Editing a nanobody against a glycine cleavage system H protein

The target is a probable glycine cleavage system H protein from the Asgard group: MVKVQKDTELYDVPDDLLYVQFIGTVGHVWVRLENGKARVGITDYGQKQLKEIVYVEVPSTGSEVEMLVFEGENPKSKPIGTIESQKTSIELFSPISGKIEEINDEIEDNPSIINQDPYDDGWIALIDPSNLENEKEKLWTAEKYAQELENL

The starting nanobody, numbered sequentially like the target, is: QVQLVESGGGLVQAGDSLRLSCAASGLTISAFPMGWFRQAPGREREFVASISGIRGRTYGTDSVKGRFAISRDNAKNTMYLQMNSLKPEDTAVYYCAAGGWGNEVDDYQYWGQGTQVTVSS

All structures here are predictions, and each effect is computed at the interface rather than measured.

What comes of L to H at position 27 and G to A at position 100? The binder's L27 grazes target N74, and its G100 grazes target T25. Predicted binding is much weaker than for the starting design, which remains the reference. No reliable binding arrangement emerges to show why.

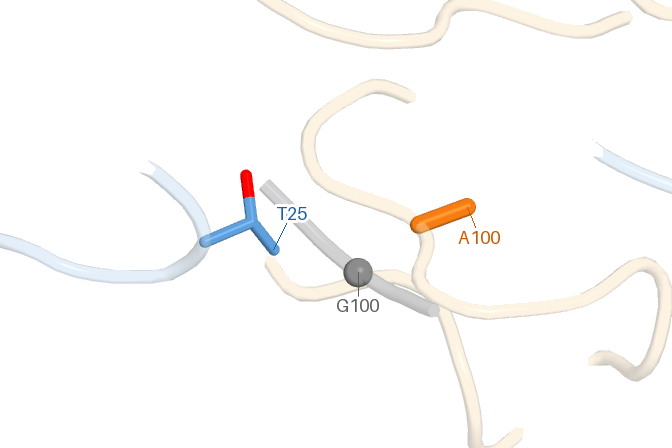
G to A at position 100 is shown near target T25, with old side chains gray, new ones orange and target residues blue. Throughout, dashed lines are the polar contacts of just the one model drawn; the description keeps to bonds found in a majority of the models.

How about F to H at position 32 and S to I at position 52? F32 rests against target V26 and P75, while S52 hydrogen-bonds to target S89. Computed binding goes down. H32 bonds to the target's E73 backbone and N74, but I52 only brushes target T88 and S89. The new bonds may not repay the lost contacts.

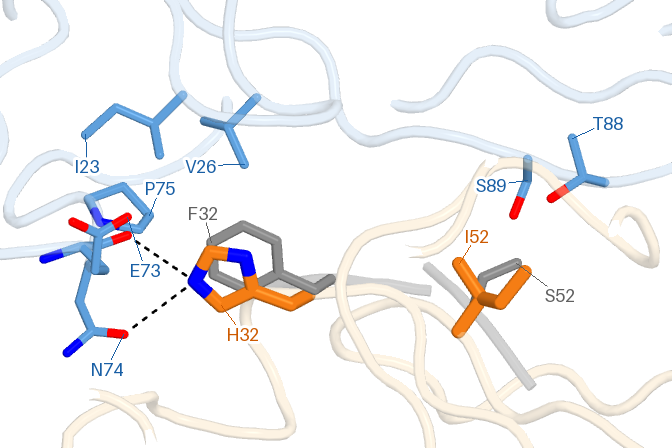
F to H at 32 and S to I at 52 appear with target V26, E73, N74, P75 and S89.

What if F goes to L at position 32, and Y to L at position 59? F32 touches target V26 and P75; Y59 lies along target Q86, K87 and T88, bonding to the S85 and T88 backbone. This step scores far below the reference, without a dependable docking. Either lost ring could matter.

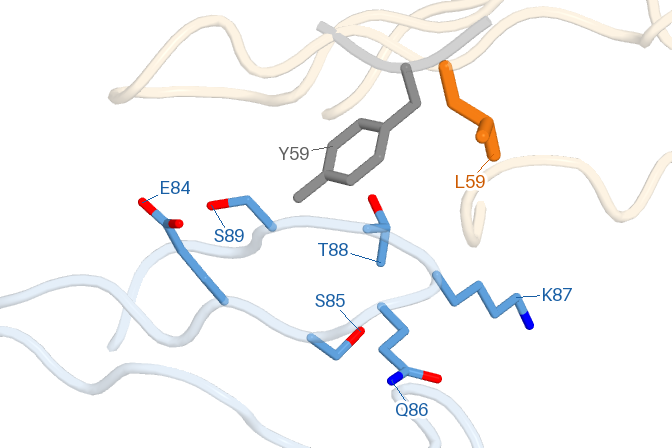
Y to L at 59 is drawn beside target E84 through S89.

And F to L at position 32 with G to S at position 102? Besides replacing the ring against target V26 and P75, this changes a glycine skimming target K87 and T88. Predicted binding is far weaker, and the placement uncertain. The edit shared with the previous step, L32, becomes a suspect.

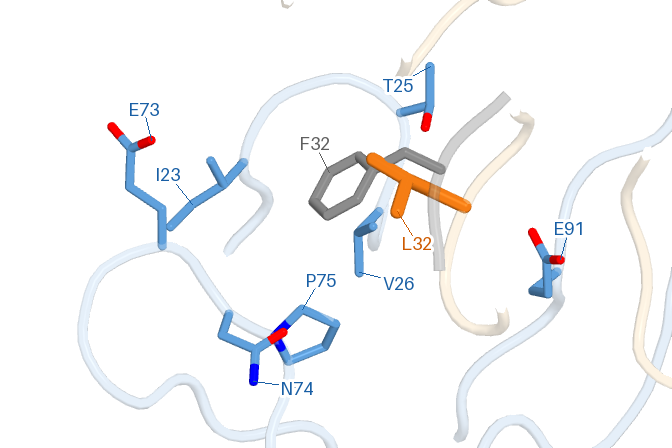
F to L at 32 appears near target V26 and P75.

What do T to H at position 28 and D to E at position 107 do? T28 bonds through its backbone to target N74, and D107 hardly reaches target Q49. The pair is predicted to strengthen binding and becomes the reference. The binder's H28 keeps the bond and also leans on N74, while the longer E107 forms a salt bridge with target K87. Either may help. Elsewhere, binder G53 gains a backbone bond to target S89, and binder R55 switches its salt bridge from target E57 to E84.

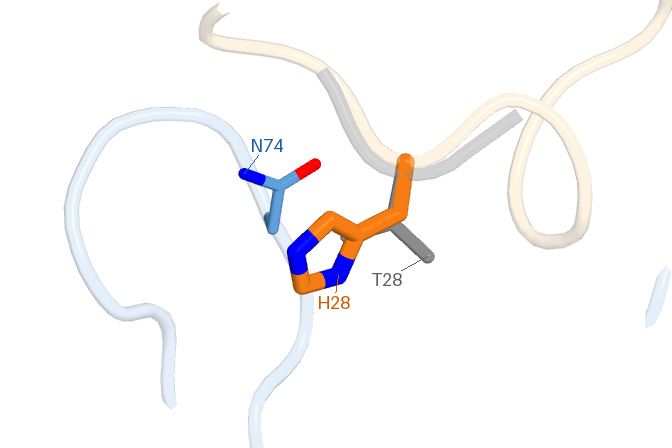
T to H at 28 is shown with target N74.

What follows from F to T at position 32 and G to Y at position 99? F32 sits against target V26 and P75, and G99 just meets target T25. Computed binding drops sharply, with no trustworthy arrangement. Losing one ring or crowding in another could be responsible.

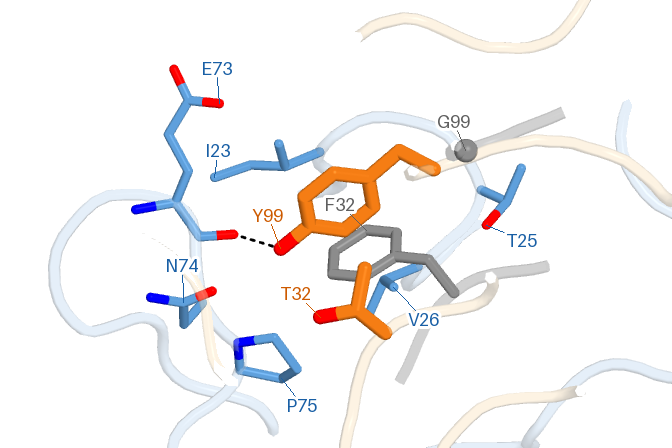
G to Y at 99 and F to T at 32 appear with target T25, V26 and P75.

How do G to A at position 26 and Y to L at position 110 fare? G26 makes a backbone bond to target N74, and Y110 hydrogen-bonds to target E73. Predicted binding is about unchanged, so the reference stays. A26 keeps its bond, while L110 has no lasting target contact. The tyrosine's bond seems dispensable, though binder R55 regaining target E57 may compensate.

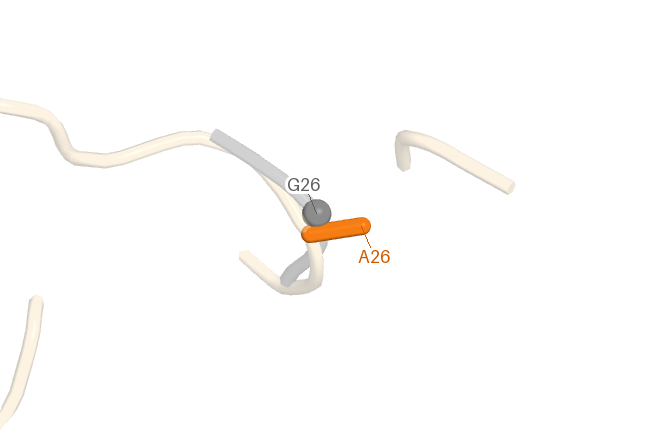
G to A at 26 is shown, with no target residue close enough to draw.

What about G to E at position 99 and Y to D at position 110? G99 grazes target T25, and Y110 bonds to target E73. The edits are predicted to impair binding. E99 lands near the likewise negative E73, D110 holds no steady contact, and binder V2, G26 and G53 lose contacts. Charge repulsion plausibly contributes.

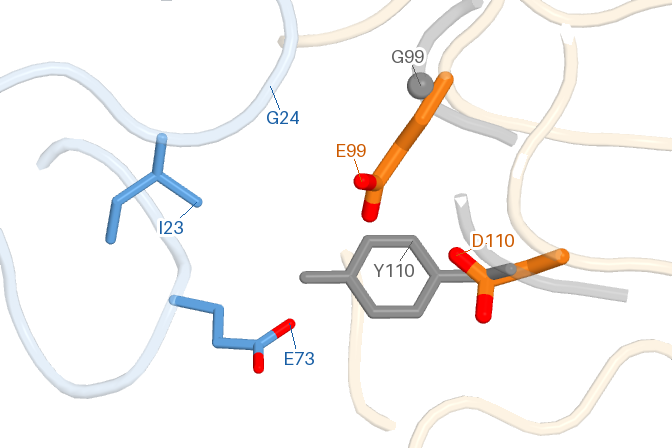
G to E at 99 and Y to D at 110 appear with target I23, G24 and E73.

What happens with G to S at position 53 and Y to S at position 110? G53 bonds backbone to backbone with target S89, and Y110 bonds to target E73. Computed binding goes down steeply. Both bonds vanish, as do bonds from binder S52 and I54 to target T88, S89 and E91. Since Y110 was replaced earlier without net cost, S53 disturbing the CDR2 loop is the likelier cause.

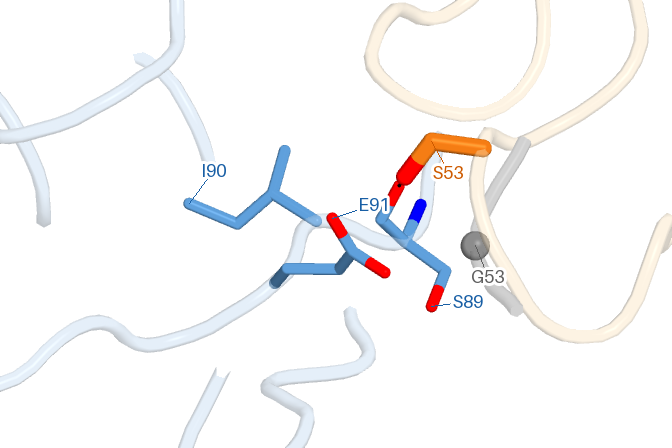
G to S at 53 is drawn beside target S89, I90 and E91.

How does the binder take L to P at position 27 and S to G at position 52? L27 brushes target E73 and N74; S52 bonds to target T88 and S89. The result scores far below the reference. P27 presses against N74, but binder G26 and H28 lose their backbone bonds to it, and G52 scarcely meets S89. Proline may distort CDR1 while glycine loosens CDR2.

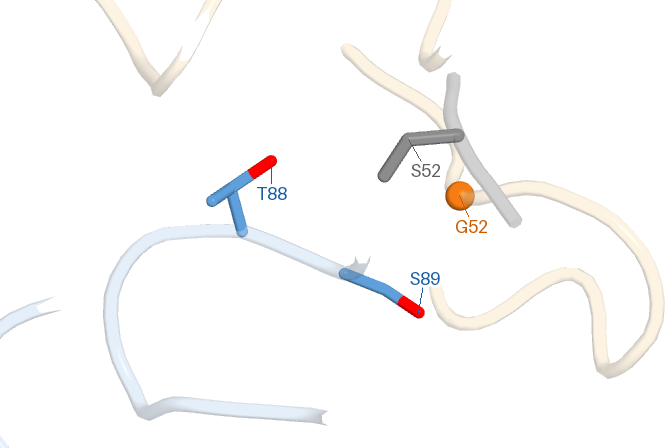
S to G at 52 appears with target T88 and S89.

What results from Y to F at position 59 and G to R at position 100? Y59 lies along target Q86 through T88 and bonds to the T88 backbone; G100 skims target T25. Predicted binding is much weaker, with no credible placement. Phenylalanine lacks the bonding hydroxyl and arginine may not fit, but their effects cannot be separated.

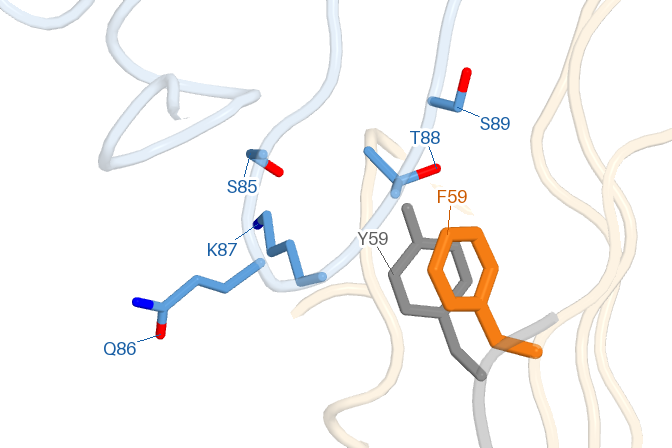
Y to F at 59 is shown beside target S85 through S89.

And G to I at position 99 with Q to N at position 109? G99 lightly touches target T25, and Q109 target I23 and G24. Computed binding falls a long way, and the docking is unreliable. All three replacements of G99 accompany losses, suggesting little room there.

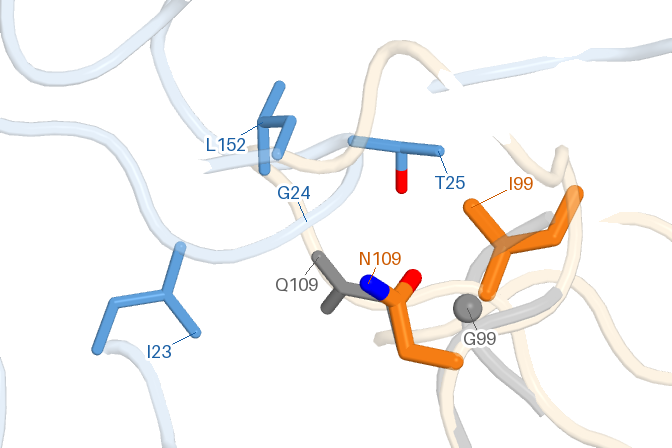
G to I at 99 and Q to N at 109, laid onto the earlier design's pose, appear with target I23, G24 and T25.

What about H to T at position 28 and W to F at position 101? Binder H28 holds target N74, while W101 nestles among the target's T25, H28, Y45, Q49, L50 and I90. The pair is predicted to weaken binding greatly, leaving no dependable arrangement. The starting design docked with T28, so suspicion falls on phenylalanine underfilling the tryptophan's site.

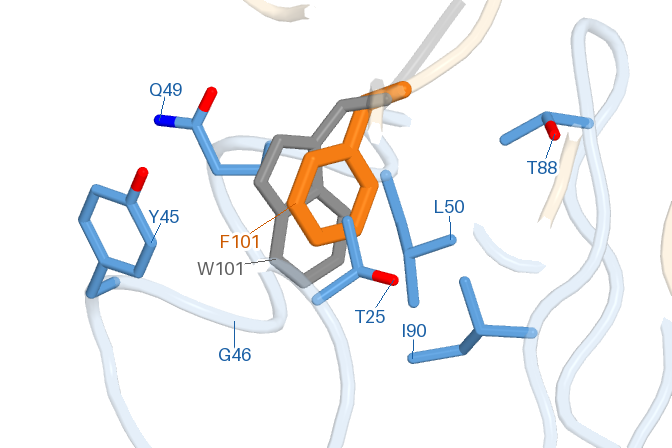
W to F at 101 is drawn among target T25, Y45, Q49, L50 and I90.

What do A to V at position 31 and F to Y at position 32 bring? Both old residues touch target P75, and F32 also meets target V26. Computed binding goes up, making this the reference. V31 stays against P75, while Y32 keeps V26 and bonds to the backbone of target I23 and E73. Adding a hydroxyl while retaining the ring probably helps, though valine may contribute too.

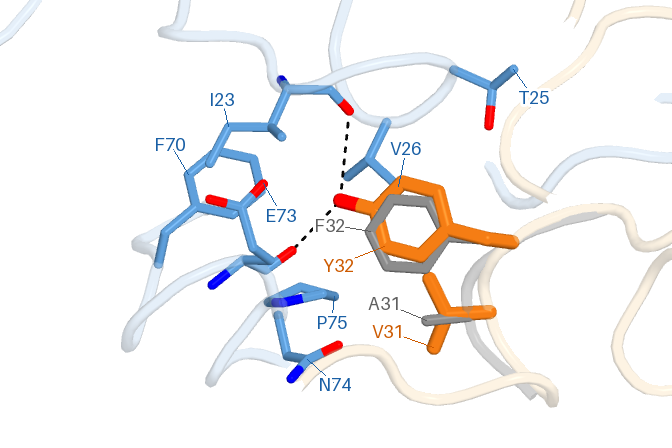
F to Y at 32 and A to V at 31 appear with target I23, V26, E73 and P75.

What if Y goes to L at position 32, and Y to K at position 59? Y32 engages target I23, V26 and E73, and Y59 rests on target K87 and T88. Predicted binding is far weaker, with no reliable placement. Both rings are gone, and lysine might also repel K87.

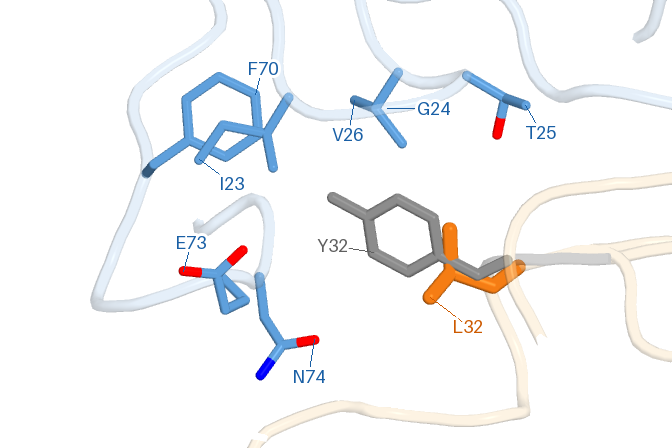
Y to L at 32, laid onto the earlier design's pose, appears with target I23, V26 and E73.

How do V to I at position 31 and S to A at position 52 compare? V31 touches target P75, and S52 bonds to target T88 and S89. The pair is predicted to improve binding and is carried forward. I31 reaches target P75, P79 and F93. A52 sits against S89 without serine's bonds, and binder G53 loses its bond too. Broader hydrophobic contact may outweigh those losses.

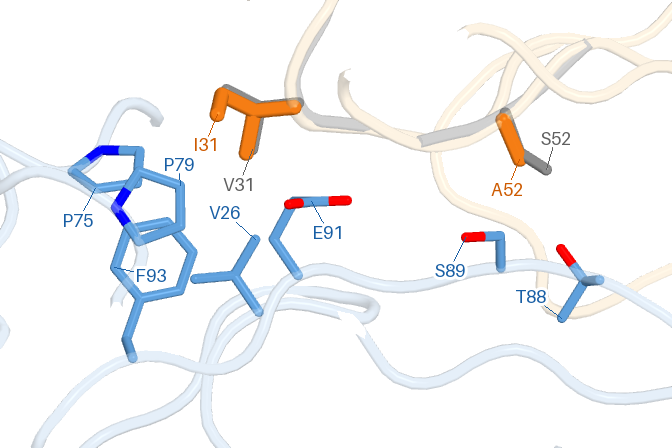
V to I at 31 and S to A at 52 appear with target P75, P79, S89 and F93.

What comes of L to F at position 27 and H to Q at position 28? L27 grazes target N74, which binder H28 both bonds to and leans on. This step scores below the reference. F27 makes only glancing contact, Q28 keeps just the backbone bond, and binder Y32 loses its bond to target I23. A looser CDR1 fit may be the cause.

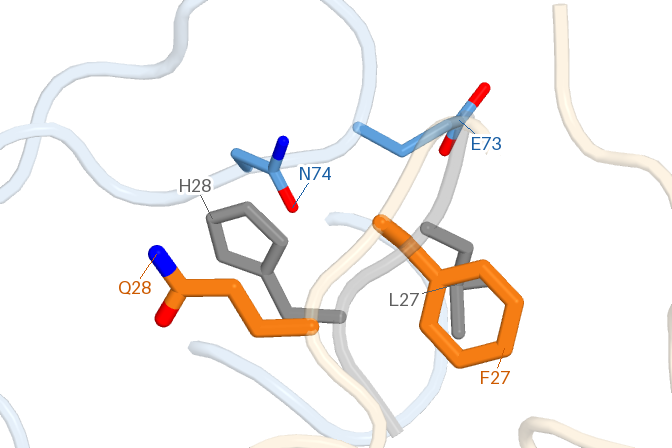
H to Q at 28 and L to F at 27 appear with target E73 and N74.

And Y to N at position 32 with R to A at position 55? Y32 engages target I23, V26 and E73, while R55 forms a salt bridge with target E84. Computed binding goes down. N32 merely brushes target V26 and N74, and A55 has no stable contact, so both shorter side chains probably fall short of their partners.

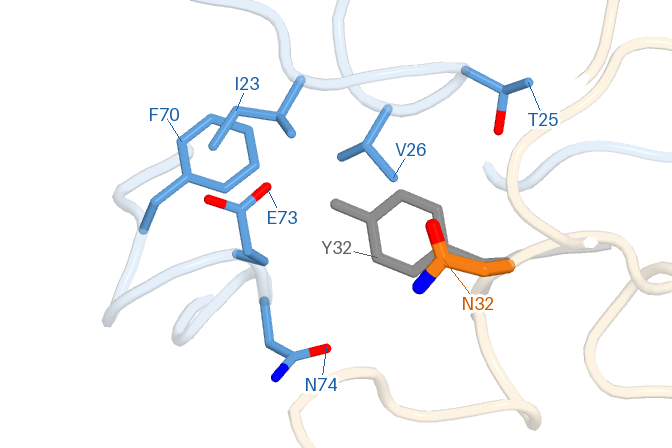
Y to N at 32 is shown near target I23, V26, E73 and N74.

The best design carries H28, I31, Y32, A52 and E107, has a confidently modelled interface, and scores far above the start: QVQLVESGGGLVQAGDSLRLSCAASGLHISIYPMGWFRQAPGREREFVASIAGIRGRTYGTDSVKGRFAISRDNAKNTMYLQMNSLKPEDTAVYYCAAGGWGNEVDEYQYWGQGTQVTVSS

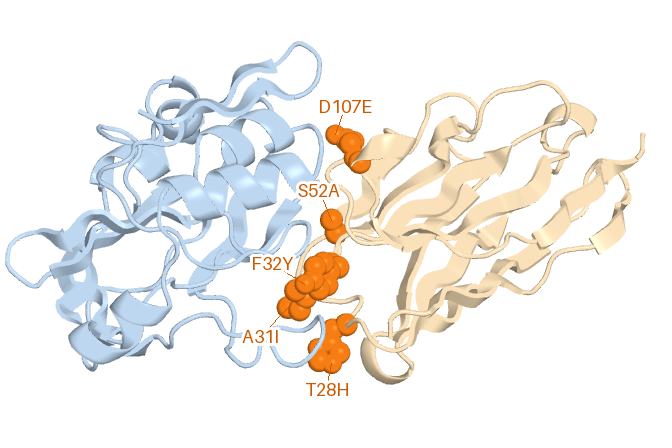
The final complex shows the target in pale blue and the binder in pale orange, with side chains that differ from the start as orange spheres.

What does this target want? Since edits came in pairs, individual preferences are inferences. The predictions favor tryptophan at binder position 101, against the target surface around Y45, L50 and I90, and tyrosine at 59, along target K87 and T88. In CDR1 they favor histidine at 28 against target N74, a branched hydrophobic residue at 31 reaching target P75, P79 and F93, and tyrosine at 32 for target V26 and the nearby backbone. Position 52 suits a small side chain such as alanine. Binder R55 and R57 pair with target E84, and binder E107 with target K87, while the bond from binder Y110 appears less important.

The predictions argue against replacing the binder's glycines at 53, 99 and 100, shrinking its rings at 32, 59 or 101, putting proline at 27, or bringing negative charge close to target E73.